# Fitting a nanobody to a patchwork of oil and charge

How do you cover a surface that mixes oily side chains with charged ones? Burying hydrocarbon is usually favorable, but a charge or backbone amide that loses its water needs a new partner. This is the problem posed by our target, an FMN-binding split barrel domain-containing general stress protein from Phenylobacterium sp. All structures and binding effects here are computed, with nothing measured experimentally.

Target sequence: MTKASNNGEAVQKLLWGAIAERGAGMLSLTKSGLHAQPMLAIAERRCNRLWFVARRDSELAREIGDGGCCAFVYQDGDLMASISGALHLAEDRHRLARYWSAKVAAWAPEGPKDPRLTLLRMDCVDAEVWLAGFGLSKFVWEIAGPGGRPQPLLDLADRAHATLH

Starting nanobody: QVQLVESGGGLAKPGGSLRLSCVATGTTLKPIILGWYRQAPGKDRELVAEILLRRRREYADSVKGRFTISRDDAKNAVYLQMSDLKSEDTAVYYCNIDVVDPGGGDFNVDEYWGQGTRVTVSS

In silico complex, binder last:
Amino acid sequence: MTKASNNGEAVQKLLWGAIAERGAGMLSLTKSGLHAQPMLAIAERRCNRLWFVARRDSELAREIGDGGCCAFVYQDGDLMASISGALHLAEDRHRLARYWSAKVAAWAPEGPKDPRLTLLRMDCVDAEVWLAGFGLSKFVWEIAGPGGRPQPLLDLADRAHATLH
Amino acid sequence: QVQLVESGGGLAKPGGSLRLSCVATGTTLKPIILGWYRQAPGKDRELVAEILLRRRREYADSVKGRFTISRDDAKNAVYLQMSDLKSEDTAVYYCNIDVVDPGGGDFNVDEYWGQGTRVTVSS
């Protein structure tokens, strides 16, 4: 019956929903010579974050340093995305245990208590999203607020609530 | 002008079946999310089922195994087959679609809602 513009909300739903179901993609550090690495993303949509289980002795984990600009490249069927953000080592054994699942186990056979495993946290800043069948037209989505810092999902939902006539 | 025309609601007995239909008219644009929501008296509107793009179907836990969503691209239609109806399924059911409105370099997504069709399940 009625029309409402929701430019960001539908695209966000498609992207976050796809990643939550099938989180495999390629993660890279923007200023590193290291090729992008296959990673399983664990979505925390509420905080616009992606989490990854990785070995702390991996080349990727060693190259993060004090944090670094990163990209997560994602494709699932008709949906393609490049998500930019900041990547950090996050020592959080409680969260690692809470996020552990059969999907994660397939990517990290060491098990949830192995001390070689750690979490990587990606604080998402923006994304470009493409849908197959619409050519190379894209949706550009600013995920973080002004200044590029991560925003809690509750704050983004409040700020993104726009009613167009 | 896009309009959503819903049909198929009505009265059913517990264990019975209904098929809801929603036909979108006035658009040549592709829907990317198609779904059904419901609102029972005194409750918030809730998602019942949706199709994301052409492949992924999502269902509320309360209807899994009993309801099936489907689409017919040629008719610009989305359907909800409801089986094994329960009194808890009594609600107004709303069709909802998100449609791409193509631009030159960027695209918009427009959301449309139907007027609702009432489903009543009682003995």

Numbering is sequential along each chain, rather than following an antibody scheme. The nanobody uses all three binding loops, CDR1, CDR2 and CDR3, to meet the target's N-terminal tail, the helix carrying Ala10 and Leu14, and a patch around Leu131 and Phe134. Each step mutates the running best, initially the starting nanobody.

## Step 1

True or false: the L52V, L53T, D98N variant binds less tightly than the running best.

Result: False; predicted binding is roughly equal, so the starting design stays.

Binder Val52 still rests against target Leu14, while Thr53 only grazes it and loses target Leu131. Binder Asn98 keeps the hydrogen bond to target Asn6. New contacts with target Lys13 may offset the lost packing.

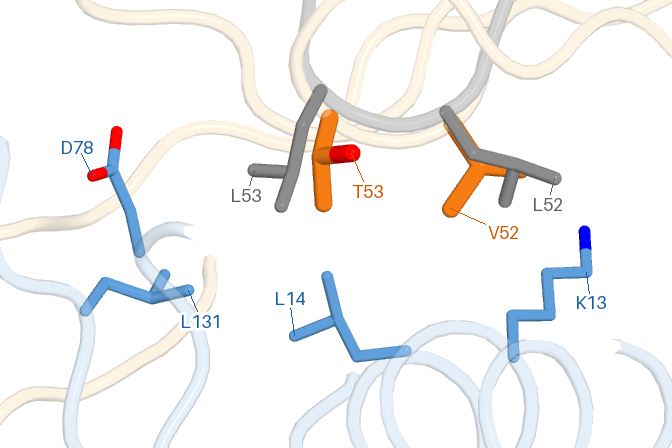
L53T and L52V near target Leu14 and Leu131, with old side chains gray, new ones orange and target residues blue. Each close-up shows one of several predicted models, with close polar atoms joined by dashes; the text follows the consensus of the predictions, so the two can differ.

## Step 2

What's the likely effect of L53V, D106N and Y112F?

Result: A predicted loss in binding, so none is kept.

Beforehand, binder Leu53 touches target Leu14 and Leu131, Asp106 brushes target Lys138, and Tyr112 leans on target Lys3. The variant cannot be placed reliably, so its contacts cannot explain why such conservative changes hurt.

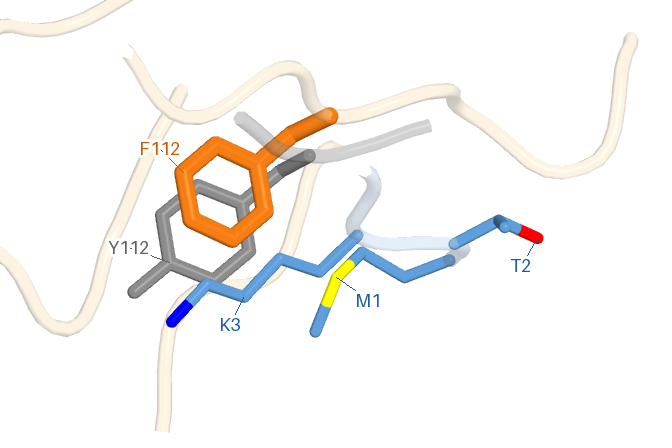
Y112F beside target Met1, Thr2 and Lys3.

## Step 3

True or false: K30R, F107M and V109R together strengthen binding.

Result: False; modelled binding weakens, and the running best stands.

Originally, binder Lys30 meets target Phe134, Phe107 spans target residues including Val11 and Leu131, and Val109 covers target Ala10. Putting arginine against that alanine may be costly, though the variant's position is uncertain.

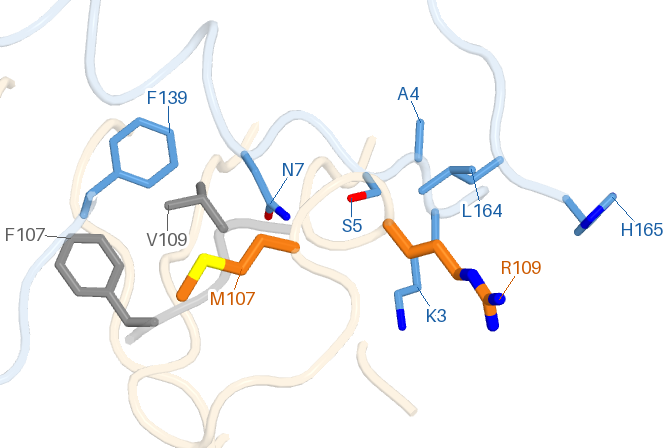
F107M and V109R laid onto the earlier pose, with target Lys3, Asn7 and Phe139.

## Step 4

Do R56I, D98H and N108V compromise recognition of the target?

Result: No, predicted recognition is about the same, and the starting design remains.

Binder Ile56 trades a salt bridge with target Glu21 for packing against Ala18 and Glu21. Binder His98 and Val108 give up hydrogen bonds to target Asn6 and Asn7. These polar links seem dispensable in this combination.

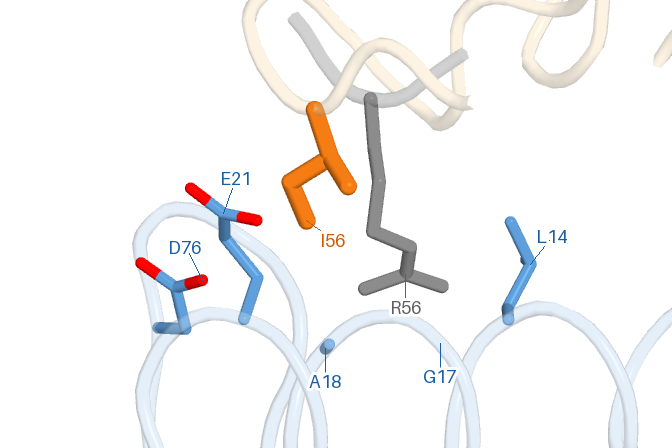
R56I near target Gly17, Ala18 and Glu21.

## Step 5

If E50V, D106G and V109F were the only differences from the running best, would binding stay the same?

Result: No, it is predicted to decrease, and the set is dropped.

No dependable pose emerges. Valine cannot reproduce binder Glu50's salt bridge with target Lys13, and binder Phe109 may crowd the helix near target Ala10. Glycine could also loosen CDR3.

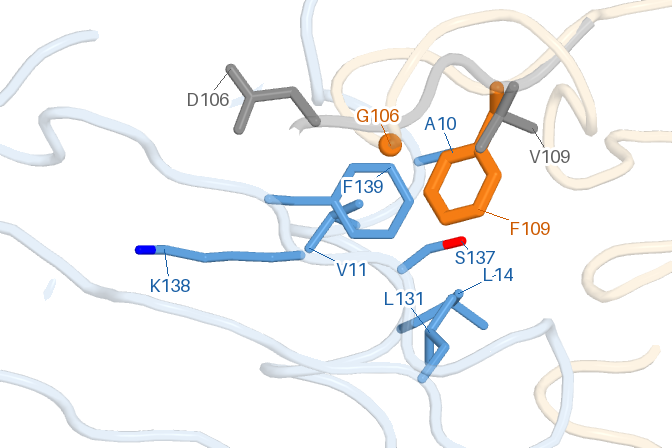
V109F and D106G with target Ala10, Val11 and Lys138.

## Step 6

Are N108V and V109I tolerated without loss of affinity?

Result: Yes, computed affinity is essentially unchanged, though the pair is not adopted.

Binder Ile109 keeps its backbone hydrogen bonds and extends its packing from target Ala10 to Asn7 and Phe139. In exchange, binder Val108 loses the hydrogen bond to target Asn7, and binder Leu53 and Phe107 slip off target Leu131.

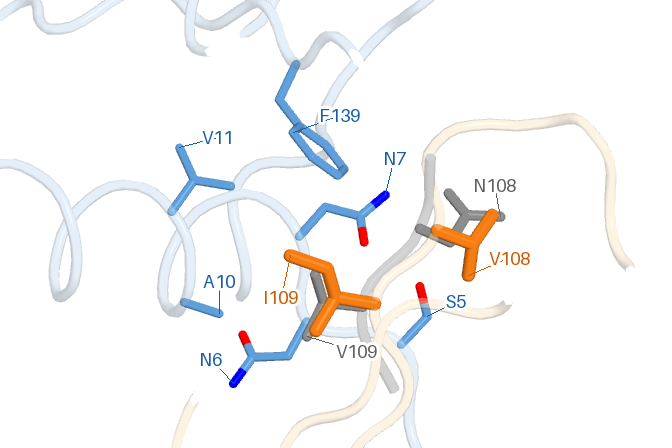
V109I and N108V near target Asn7, Ala10 and Phe139.

## Step 7

True or false: the E50P, G105L, D110N variant binds less tightly than the running best.

Result: True, it is predicted to bind less tightly and is set aside.

Binder Glu50 and Asp110 normally pair with target Lys13 and Lys3, and both charges disappear. Leucine also adds bulk where binder Gly105 skims target Ser137. Without a reliable pose, any of these could be responsible.

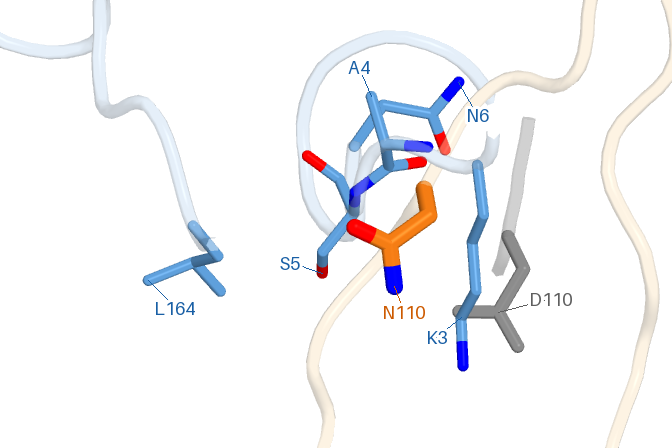
D110N superimposed on the earlier pose, with target Lys3 through Asn6.

## Step 8

What should we expect from L53Y, V100N and E111F?

Result: Weaker predicted binding, leaving the running best unchanged.

Tyrosine may fit poorly where binder Leu53 meets target Leu14 and Leu131, and asparagine is a less oily partner than binder Val100 for target Phe134. Binder Glu111 bonds to target Ala4 through its backbone, making that swap harder to interpret. The new geometry is unresolved.

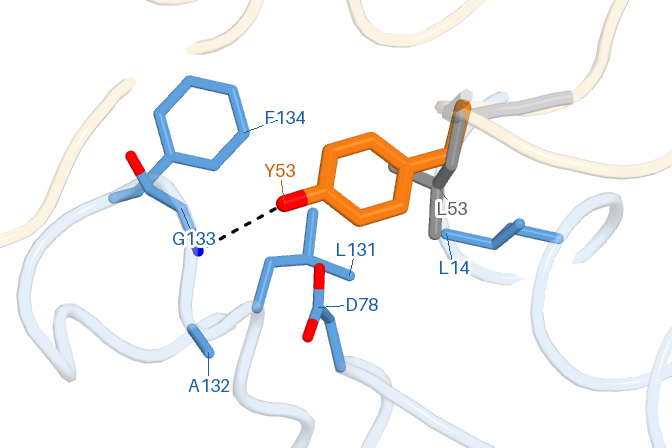
L53Y among target Leu14, Leu131 and Phe134.

## Step 9

True or false: combining I32F, F107P and V109A strengthens binding.

Result: False; computed binding gets weaker, and nothing carries forward.

Binder Ile32, which touches target Leu131 and Phe134, grows bulkier, while binder Phe107 and Val109 shrink. Less hydrophobic cover for target Ala10 and Val11 is a plausible cost, but there is no trustworthy pose to confirm it.

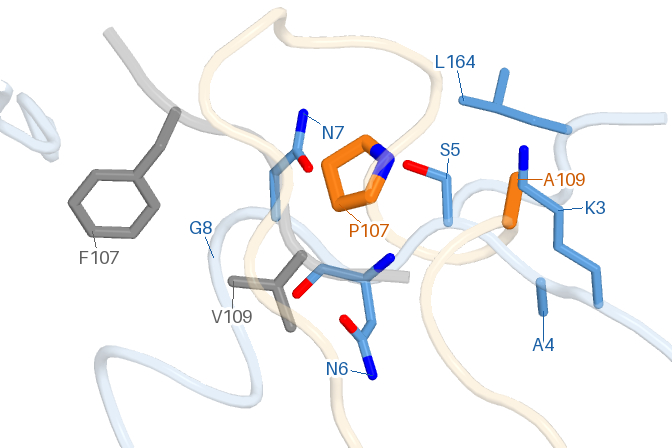
F107P and V109A overlaid on the earlier pose, with target Lys3 through Gly8.

## Step 10

Do I33D and D110E compromise recognition?

Result: Yes, predicted recognition suffers, and both are discarded.

Binder Ile33 lies against target Ala10 and Leu14, which offer nothing to an aspartate's charge. D110E keeps the acid that pairs with target Lys3 but lengthens it. I33D looks the likelier cause, although it is not tested alone and the variant's placement is unclear.

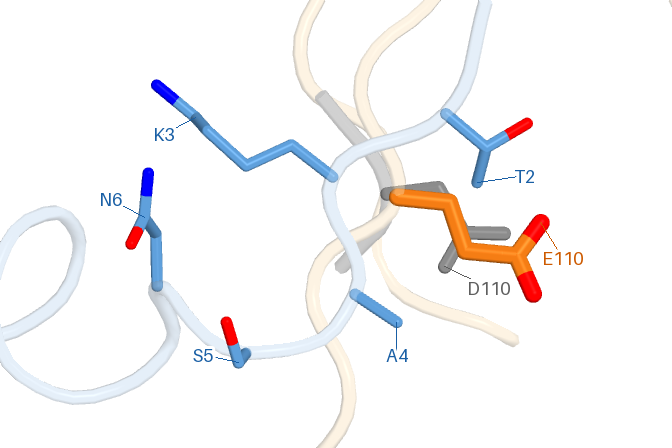
D110E beside target Thr2, Lys3 and Ala4.

## Step 11

If only I32V, D98N and V109I changed, would binding remain the same?

Result: No, it is predicted to increase. This becomes the running best.

Binder Val32 touches target Leu14 instead of Leu131 and Phe134, while binder Phe107 picks up Phe134. Binder Asn98 still bonds to target Asn6, and Ile109 retains its hold on target Asn6, Asn7 and Ala10. D98N and V109I each appeared in neutral sets earlier, so the gain may reflect I32V or the combination.

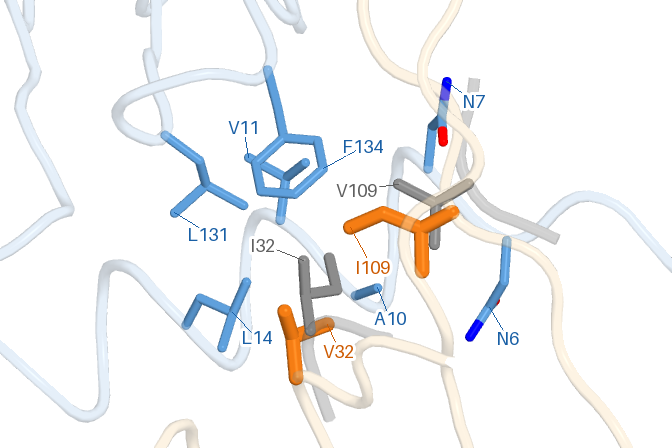
V109I and I32V with target Ala10, Leu14, Leu131 and Phe134.

## Step 12

Are L53M, R55T and I109H tolerated without loss of affinity?

Result: No, predicted affinity falls sharply. The step 11 design stays.

Threonine cannot maintain binder Arg55's salt bridge with target Asp76, though it removes a positive charge near target Arg22. Methionine changes a partner of target Leu14, and histidine's polar ring may suit target Ala10 poorly. No convincing pose is available to separate these possibilities.

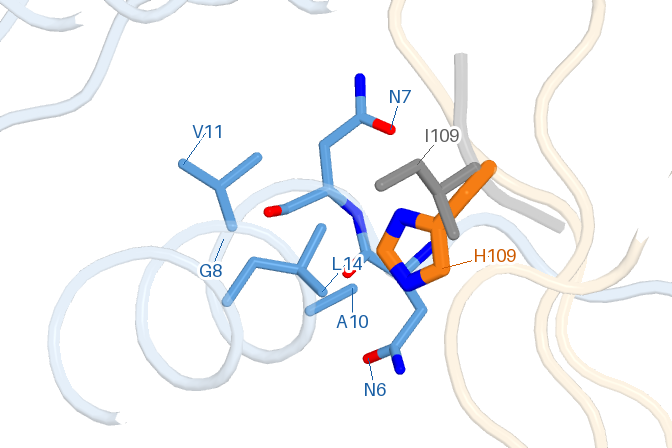
I109H placed on the earlier pose, near target Asn7, Ala10 and Val11.

## Step 13

True or false: the F107W, I109Q, Y112D variant binds less tightly than the running best.

Result: False; modelled binding is roughly equal, and the running best is retained.

The nanobody shifts. Binder Trp107 and Asp112 have no lasting contacts, and Gln109 loses the backbone bonds, merely brushing target Ser5. Meanwhile, binder Tyr37 and Asn96 reach target Lys3, and binder Leu53 finds target Leu79. This different arrangement may compensate for losing Phe107's broad contact.

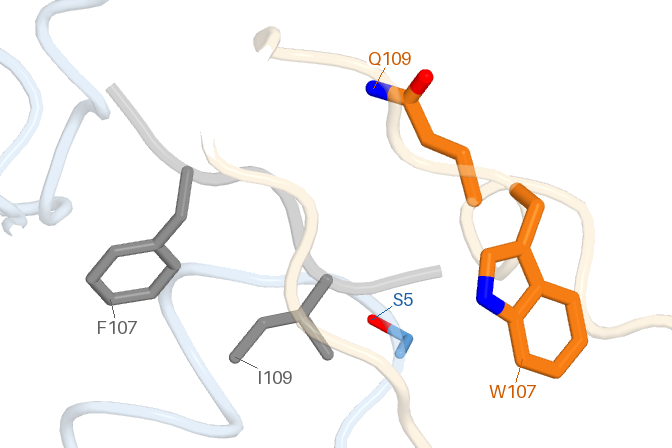
F107W and I109Q with target Ser5, the old binder laid onto the new pose.

## Step 14

What's the likely effect of L29G, R56I and P102R?

Result: A predicted gain in binding. All three join the running best.

Binder Ile56 gives up arginine's hydrogen bond to the target Gly17 backbone but lies along target Gly17, Ala18 and Glu21. Small helix residues plausibly leave room for a branched hydrocarbon. Binder Leu53 also gains target Leu79. Binder Gly29 and Arg102 make no stable contact, but could contribute by reshaping their loops.

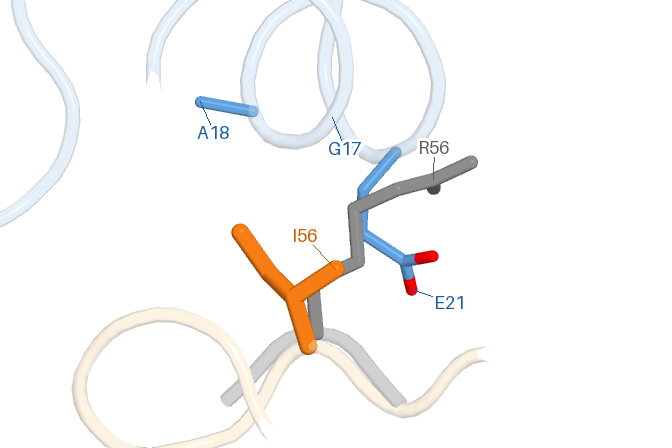
R56I against target Gly17, Ala18 and Glu21, with the old binder overlaid on the new pose.

## Step 15

True or false: L52K with D110P strengthens binding.

Result: False; predicted binding is much weaker, so the step 14 design stays.

Binder Pro110 loses the salt bridge to target Lys3, and binder Asn98 and Ile109 lose hydrogen bonds to target Asn6, suggesting that proline distorts the loop. Binder Lys52 adds contact with target Leu14, but brings a positive side chain alongside target Lys13.

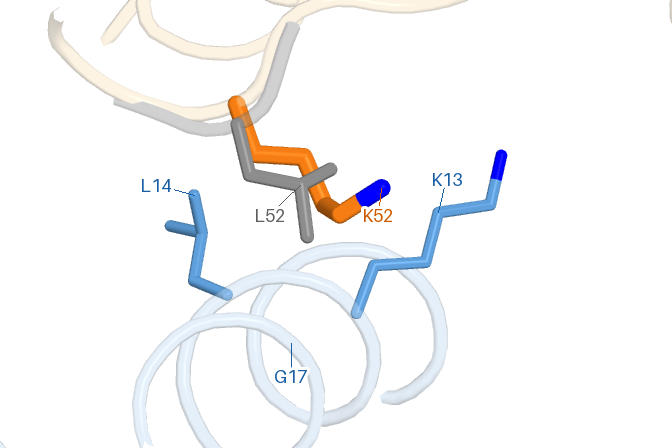
L52K beside target Lys13, Leu14 and Gly17.

## Step 16

Do P31M and R55D compromise recognition of the target?

Result: No, predicted recognition improves, and both are kept.

Neither binder position has a persistent target contact just before or after this change. Elsewhere, binder Tyr37 loses a hydrogen bond to target Lys13, and binder Asn98 and Glu111 lose contacts with target Asn6. The contacts do not explain this gain.

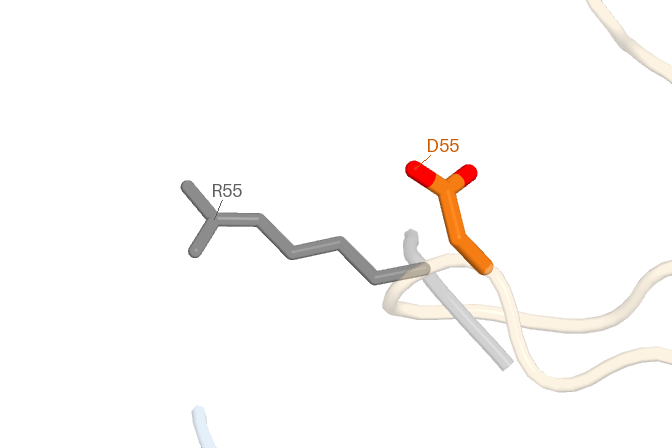
R55D, with no target residue close enough to draw.

## The overall best

The step 16 design carries L29G, P31M, I32V, R55D, R56I, D98N, P102R and V109I. Its predicted binding is far better than the starting nanobody's, with moderate confidence in the modelled interface.

Final sequence: QVQLVESGGGLAKPGGSLRLSCVATGTTGKMVILGWYRQAPGKDRELVAEILLRDIREYADSVKGRFTISRDDAKNAVYLQMSDLKSEDTAVYYCNINVVDRGGGDFNIDEYWGQGTRVTVSS

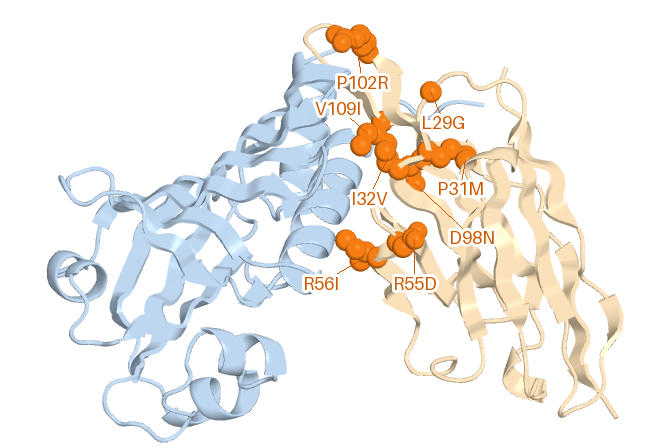
The final complex, with the target pale blue, the binder pale orange and side chains that differ from the start as orange spheres.

## What this target wants

The predictions favor a hydrophobic center built from medium-sized aliphatic side chains. Binder Val32, Ile33, Leu53 and Ile109 together cover target Ala10, Val11 and Leu14, while Ile56 continues along the helix to target Ala18. Binder Phe107 bridges target Val11 and the Leu131 and Phe134 patch, where binder Val100 also sits. Backbone hydrogen bonds tie binder Arg102, Phe107 and Ile109 to target Gly133, Leu136 and Asn7, respectively.

Around that center, the models favor complementary charges. Binder Glu50 pairs with target Lys13, and binder Lys30 and Arg54 pair with target Asp78 and Asp76. Binder Asp110 also looks worth keeping: every set replacing it fares worse, although its bridge to target Lys3 is not among the final contacts.

The predictions disfavor sets that remove binder Glu50, put charge at binder positions 33 or 52, or introduce proline at 50, 107 or 110. At binder position 109 they favor valine or isoleucine, with glutamine tolerated in a shifted pose. Because these mutations all come in groups, each preference remains an inference, but the favored pattern is compact hydrocarbon on the helix with matching charges around it.